Changes to an antibody Fv directed at a polymerase nucleotidyl transferase domain-containing protein

The target is a polymerase nucleotidyl transferase domain-containing protein: MRDIGREDLLKELAALQPILERDGVFHMQLFGSRARGDNRADSDVDVLIDVDPDRKFSLFDMAGVYGHIEDRLGLESSVVVRRYTPDDFIDRILLDAIPVF

The starting Fv, numbered sequentially along each chain, is: VH: DVQLQESGPSLVKPSQTLSLTCSVTGDLSINNGWSWIRKFPGNRLEYMGFVHDNGLLKYNPSLKSRISITRDTSKNQYYLDLNSVTTEDTATYYCANESFEYWGQGTLVTVSA VL: DIVLTQSPATLSVTPGNSVSLSCRASQSIWVYLHWYQQKSHESPRLLIKYATYRASGIPSRFSGSGSGTDFTLSINSVETEDFGMYFCQQSYRSPRTFGGGTKLEIK

In silico complex, binder last:
Amino acid sequence: MRDIGREDLLKELAALQPILERDGVFHMQLFGSRARGDNRADSDVDVLIDVDPDRKFSLFDMAGVYGHIEDRLGLESSVVVRRYTPDDFIDRILLDAIPVF
Amino acid sequence: DVQLQESGPSLVKPSQTLSLTCSVTGDLSINNGWSWIRKFPGNRLEYMGFVHDNGLLKYNPSLKSRISITRDTSKNQYYLDLNSVTTEDTATYYCANESFEYWGQGTLVTVSA
Amino acid sequence: DIVLTQSPATLSVTPGNSVSLSCRASQSIWVYLHWYQQKSHESPRLLIKYATYRASGIPSRFSGSGSGTDFTLSINSVETEDFGMYFCQQSYRSPRTFGGGTKLEIK
């Protein structure tokens, strides 16, 4: 699973949608080196998520996101939550981000 | 559910600072970020900025030199200051939660000599 | 800034008929498009979030569609309480921006 191409990575991440939606994640985008295609085989999976603003999103929910990604892919992940992140950082992420779900 | 209410002066003179308060009641365990939006004559809406209870601030770049949003968590009050106003700042001012699901009733502020 | 262009500016309809309102973004905003209703002397009311999801308490005659740059709000069998202004709003890129609105009025 570590030496996964971008297209297959996007498919694997999209398969998490039903589980992550239960946890309050309703949108996800891939960004960083794996979205650009200049990653190493062991590069983190960088994702930007939107969480339901009308629901608490706790540290346990966050740990769940990391866990689901890492369990499915066997790679470490980096998770950015849009609502808790400064706009200038989000705008930079969006330059190379690819929608997943 | 949350309820929001704007308060402050209805008339401000040019070059002064427009200062408004948003008072929030209801279930704050879920809603923890608050926005300011204004509606100009002619039905144009403009997002002004946002403050999260954790201190994260977001401002519309068009207002960045003039806007300040602050909070008093002990009172559940959120404050808008807009410096150096002109007649072009005449608008109805709203506060809302982060998702814009809950809005205050709005308060008309007229900027006139 | 991302510009949202709403058309038509005014839409006249007889109650009971269906209508569609258009919102076009100046660049792709994927699904980060939200719809609001505002009646005279009232605050805006969230109708549709993220292009297609009805907000809590919104009647099923309201529906949203589209992605990318072209978005539609549909109202099946317009009721007399539906007349007023409709705005789209994007949350994809800073700053959040609103469309210029469509006035829905009785024919």

All structures and effects described here come from computational prediction, and none rests on a binding measurement.

1. The first variant combines heavy-chain E98M with light-chain Y32G. In the parent, E98 forms a salt bridge with target R83, while Y32 hydrogen-bonds to target Q29 and D50 and lies against R82. Computed binding goes down sharply, and the Fv cannot be placed reliably. Methionine lacks the charge and glycine the side chain for these interactions, so either loss could be responsible.

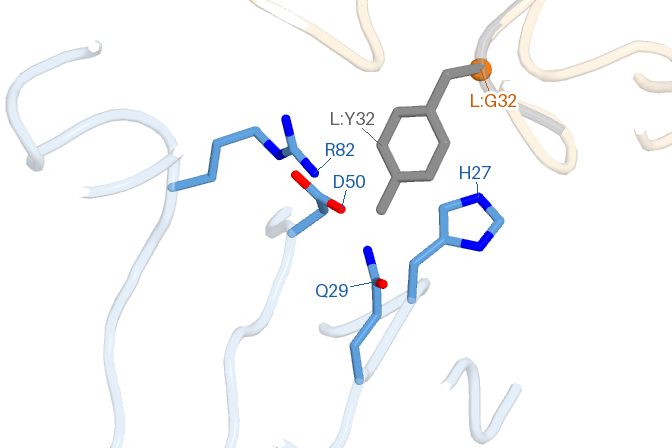
Light-chain Y32G, laid onto the parent's pose, is shown with target H27, Q29, D50 and R82 (old side chain gray, new orange, target residues blue). In every panel, a dashed line is a polar contact in that particular model; the discussion ignores those that don't recur across predictions.

2. Heavy-chain I30Y and N97E accompany light-chain W30S. I30 touches target D54, N97 has no steady partner, and W30 covers target H27, Q29, P99 and F101. The combination is computed to be strongly unfavorable, leaving the binding mode uncertain. Removing the broad tryptophan ring is a plausible cause, though it is not tested alone.

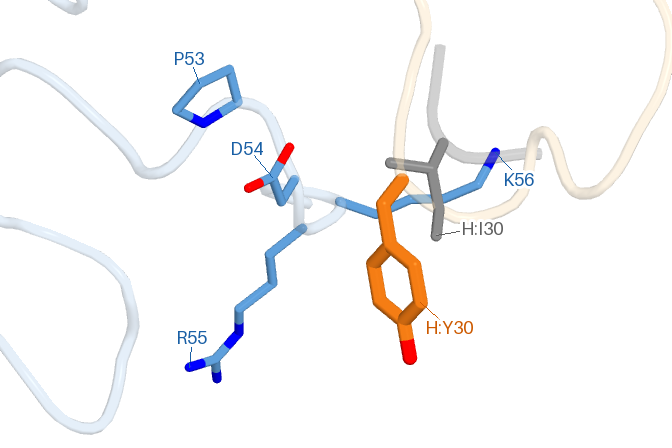
Heavy-chain I30Y is shown with target P53, D54, R55 and K56.

3. Heavy-chain I30T and H52S replace residues resting on target D54 and Y84, respectively. Computed binding goes up greatly, and this variant becomes the parent. T30 reaches target R55 as well as D54, and S52 still meets Y84. Heavy-chain N32 trades its hydrogen bond to target R83 for bonds to the P53 and R55 backbone, and the heavy-chain N31 backbone bonds to target K56. The smaller side chains may together let CDR-H1 settle against this target loop.

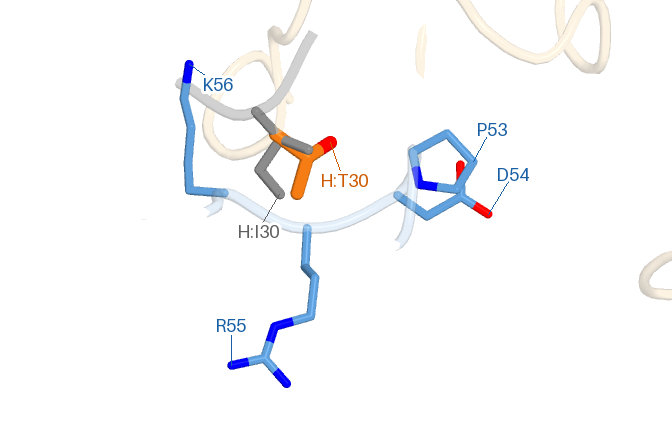
Heavy-chain I30T is shown with target P53, D54, R55 and K56.

4. Heavy-chain S29A and S99Q are joined by light-chain S91H. These serines respectively graze target K56, rest on P53 and brush R82. The changes are expected to hurt considerably. Q99 still meets P53 and the H91 backbone bonds to R82, but heavy-chain T30, N31 and F50 lose contacts with target R55, K56 and R83. The larger residues may shift the fit of neighboring loops.

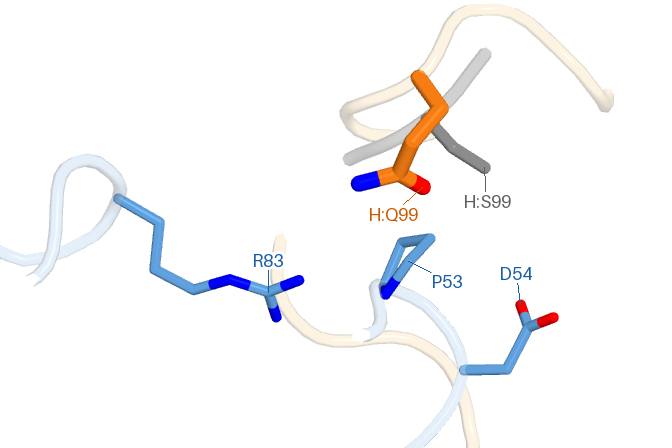
Heavy-chain S99Q is shown with target P53, D54 and R83.

5. The heavy chain receives T30S and K58R. T30 lies against target D54 and R55, while K58, in CDR-H2, pairs with target D87 and bonds to the R82 and T85 backbone. Computed binding falls steeply. Yet R58 keeps these interactions, and both new residues add hydrogen bonds to the target backbone. Heavy-chain F50 and S52 leave target R83 and Y84, suggesting that the added bonds come at the expense of packing.

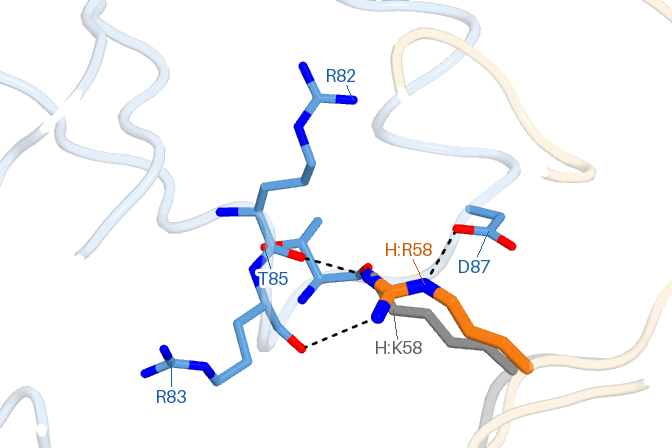
Heavy-chain K58R is shown with target R82, R83, T85 and D87.

6. Heavy-chain N54L alters a residue lying against target Y84, and light-chain Y53E one without a steady contact. The pair is computed to be highly unfavorable, and no dependable complex emerges. The parent's contacts do little to explain so large an effect.

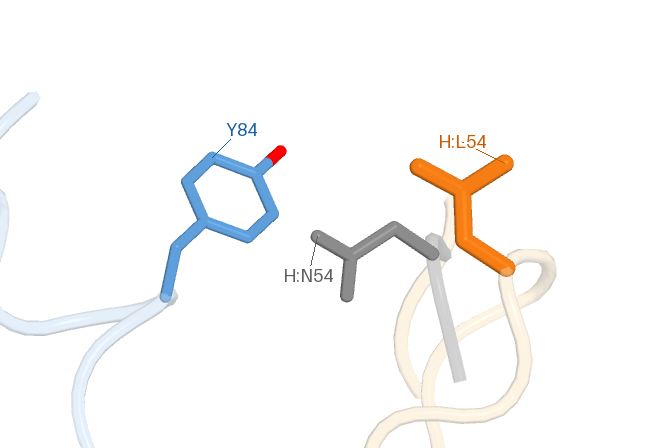
Heavy-chain N54L, laid onto the parent's pose, is shown with target Y84.

7. Heavy-chain D53L is paired with light-chain Y92I. D53 forms a salt bridge with target K56 and a hydrogen bond with Y84; Y92 rests on target L94 and bonds to R82 through its backbone. Computed binding drops markedly, with no well-defined pose. Leucine can make neither of the aspartate's polar interactions, although losing the tyrosine ring may also matter.

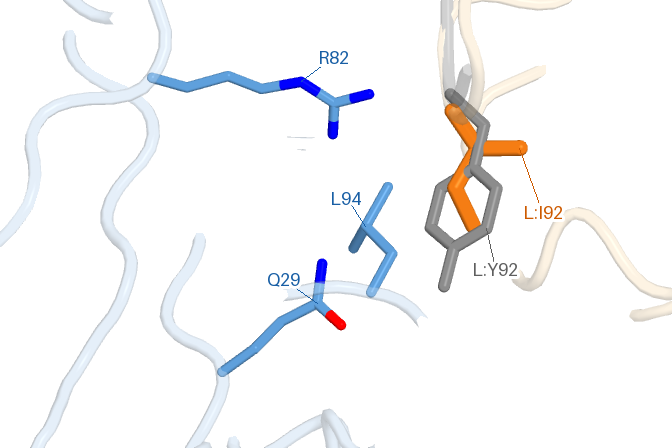
Light-chain Y92I is shown with target Q29, R82 and L94.

8. Heavy-chain S29I and N32L come with light-chain R93Y. S29 grazes target K56, N32 bonds to the target P53 and R55 backbone, and R93 touches target L94 and bonds to the D91 backbone. This set is computed to be favorable and is carried forward as the parent. L32 lies against target D54, Y93 keeps the L94 contact, and I29 has no steady partner. Light-chain Y92 gains a hydrogen bond to target Q29, and heavy-chain D53 packs against K56. These gains apparently outweigh the contacts lost by heavy-chain T30 and N31, but no single change can be credited.

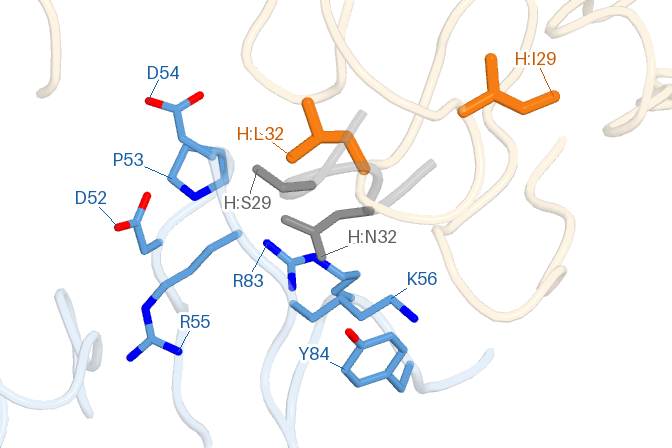
Heavy-chain N32L and S29I are shown with target D52, P53, D54, R55, K56, R83 and Y84.

9. Heavy-chain D53Y and E98G replace two acids, the first touching target K56 and Y84, the second touching P53 and paired with R83. They are expected to hurt severely, and the Fv's placement becomes unreliable. As in variants 1 and 7, removing a carboxylate beside a basic target residue is a likely cost.

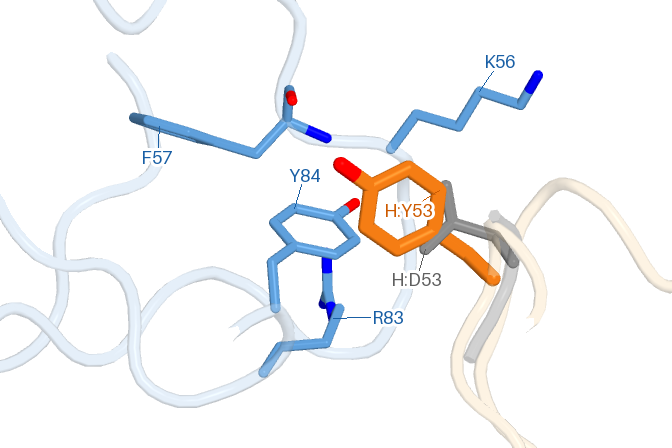
Heavy-chain D53Y, laid onto the parent's pose, is shown with target K56, F57, R83 and Y84.

10. Heavy-chain L32V and L56I are combined with light-chain S94N. L32 touches target D54, L56 meets Y84 and T85, and S94 lies against D87 and bonds to D91. Computed binding is essentially unchanged, so the parent stays. The new residues preserve these contacts apart from T85, which suggests that these sites tolerate similar chemistry.

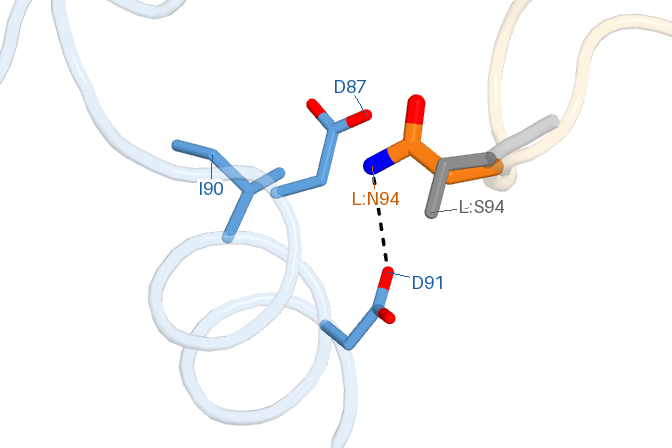
Light-chain S94N is shown with target D87, I90 and D91.

11. Heavy-chain L32R and N54I, with light-chain Y93R, alter residues resting on target D54, Y84 and L94, respectively. Computed binding goes down. R32 forms a salt bridge with D54, I54 stays on Y84, and R93 bonds to the L94 backbone. However, heavy-chain F50 and S52 lose target R83 and Y84, so new polar bonds again seem not to repay lost packing.

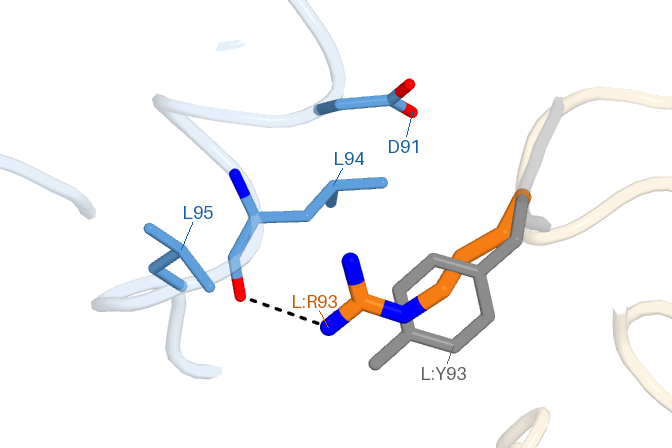
Light-chain Y93R is shown with target D91, L94 and L95.

12. This variant carries heavy-chain L32Y and N97D and light-chain Y32H. L32 touches target D54 and N97 grazes it, while light-chain Y32 meets target H27 and bonds to D50. The net effect is computed to be neutral, and the parent is retained. Heavy-chain Y32 stays on D54, light-chain H32 keeps the D50 bond, and light-chain W30 gains target H27 and Q29. Those gains may offset repulsion between D97 and target D54.

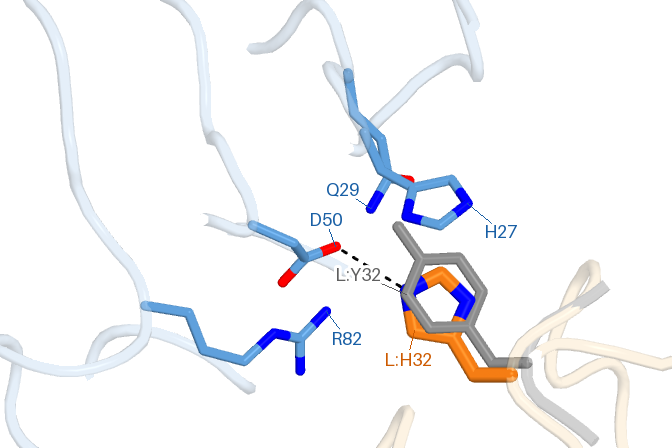
Light-chain Y32H is shown with target H27, Q29, D50 and R82.

13. Heavy-chain S52N and K58N accompany light-chain P95S. S52 touches target Y84, K58 pairs with D87 and bonds to the R82 and T85 backbone, and P95 has no steady contact. The result is computed to be very unfavorable. N52 and N58 bond to the target backbone at R83 and D87, but the salt bridge and the lysine's hydrogen bonds disappear. Heavy-chain F50 and S99 also lose target R83 and P53. Asparagine is probably too short, besides being uncharged, to replace K58.

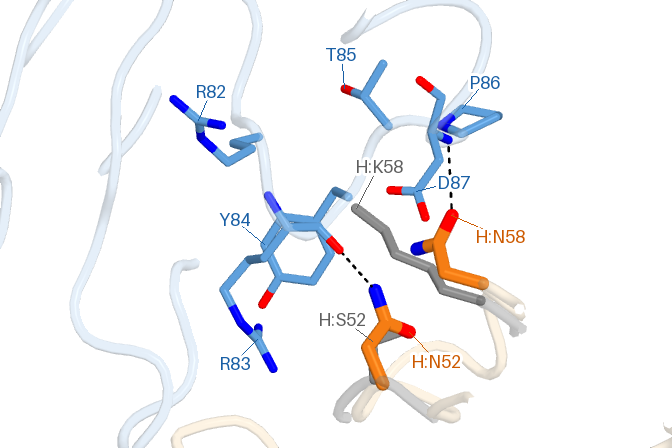
Heavy-chain K58N and S52N are shown with target R82, R83, Y84, T85, P86 and D87.

14. Heavy-chain S52F is made with light-chain Y32N and Y50F. S52 meets target Y84, both tyrosines touch H27, and Y32 also bonds to D50. Computed binding declines sharply, and the pose is unresolved. Phenylalanine may crowd Y84, and asparagine may not reach D50 as tyrosine and histidine do.

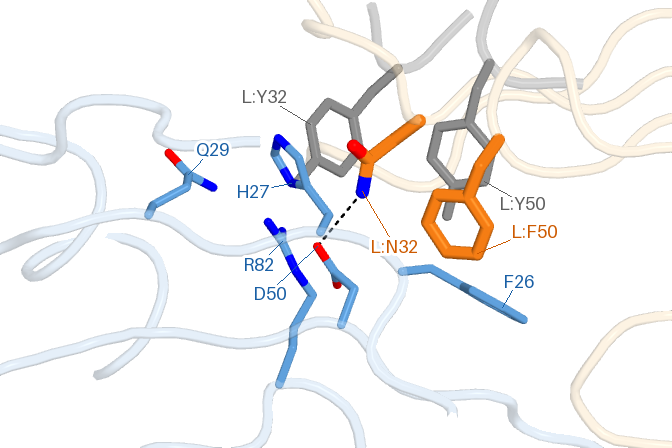
Light-chain Y32N and Y50F are shown with target F26, H27, Q29, D50 and R82.

15. Heavy-chain L32F and light-chain S94G change a contact with target D54 and a serine that touches D87 and bonds to D91. The pair is expected to hurt. F32 stays on D54, while G94 bonds to D91 through its backbone but loses D87. Heavy-chain F50 and D53 no longer pack against target R83 and K56. Since tyrosine is tolerated at heavy-chain 32 in variant 12, the glycine is the likelier cause.

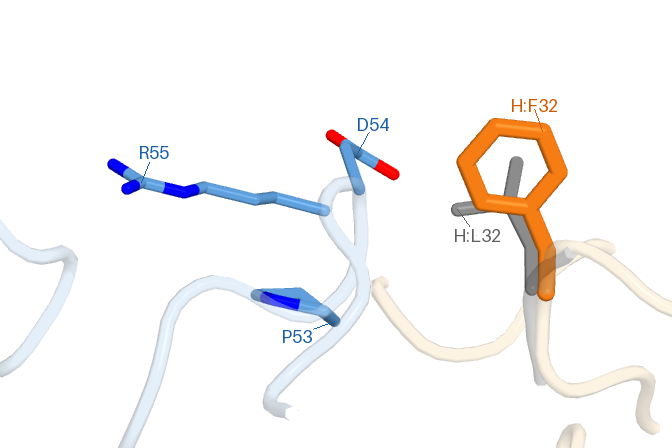
Heavy-chain L32F is shown with target P53, D54 and R55.

16. Heavy-chain T30S and E98N are combined with light-chain V31T. T30 now only grazes target K56, E98 touches P53 and pairs with R83, and V31 has no steady partner. Computed binding goes down substantially. N98 keeps P53 but loses R83, and heavy-chain D53 stops packing against K56. The missing salt bridge is the probable reason, consistent with variants 1 and 9.

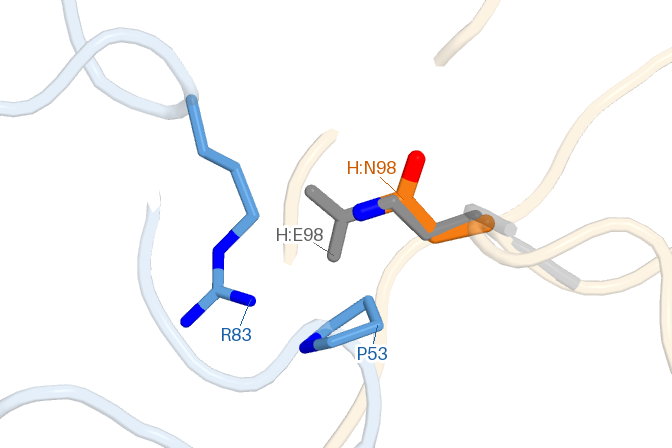
Heavy-chain E98N is shown with target P53 and R83.

17. Heavy-chain L32H and light-chain Y93V replace residues lying on target D54 and L94. Together they are computed to be strongly unfavorable. H32 keeps D54, but V93 only brushes target D91 and L94, and heavy-chain F50, D53 and S99 lose packing against target R83, K56 and P53. Valine may be too short to cover L94.

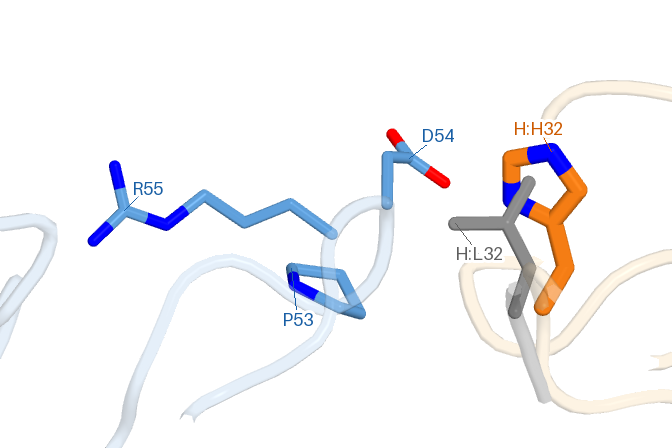
Heavy-chain L32H is shown with target P53, D54 and R55.

The best design is variant 8, which carries heavy-chain S29I, I30T, N32L and H52S and light-chain R93Y. Its computed binding is far better than that of the start, and its interface is confidently predicted. Its sequence is: VH: DVQLQESGPSLVKPSQTLSLTCSVTGDLITNLGWSWIRKFPGNRLEYMGFVSDNGLLKYNPSLKSRISITRDTSKNQYYLDLNSVTTEDTATYYCANESFEYWGQGTLVTVSA VL: DIVLTQSPATLSVTPGNSVSLSCRASQSIWVYLHWYQQKSHESPRLLIKYATYRASGIPSRFSGSGSGTDFTLSINSVETEDFGMYFCQQSYYSPRTFGGGTKLEIK

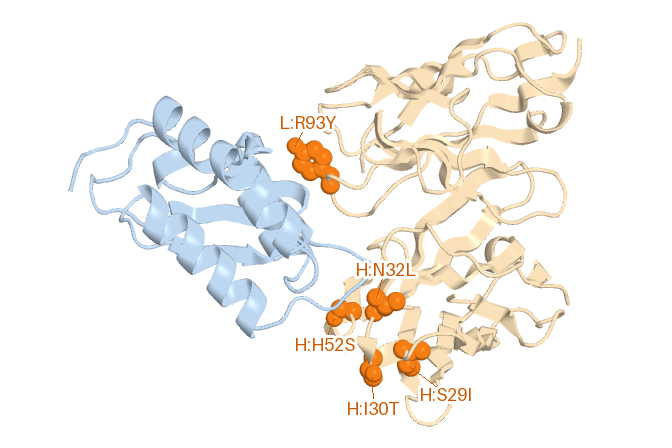
The final complex is shown with the target in pale blue, the binder in pale orange and the side chains that differ from the start as orange spheres.

Because every variant combines changes, preferences at single positions remain inferences. The predictions favor a binder that grips target R82 to D87, with heavy-chain E98 paired to R83, K58 to D87, D53 bonded to Y84 and F50 against R83. Smaller residues are favored at heavy-chain 30 and 52, specifically threonine and serine, while heavy-chain 32 accepts leucine, valine or tyrosine beside target D54. On the light chain, they favor tyrosine or histidine at 32 to bond to target D50, tryptophan at 30 by P99, tyrosines at 92 and 93 against L94, and serine or asparagine at 94 for D91. They argue against removing the heavy-chain charges at 53, 58 and 98, enlarging heavy-chain S52, shrinking the light-chain aromatic contacts to small side chains, or adding polar bonds at the cost of packing against target R83 and Y84.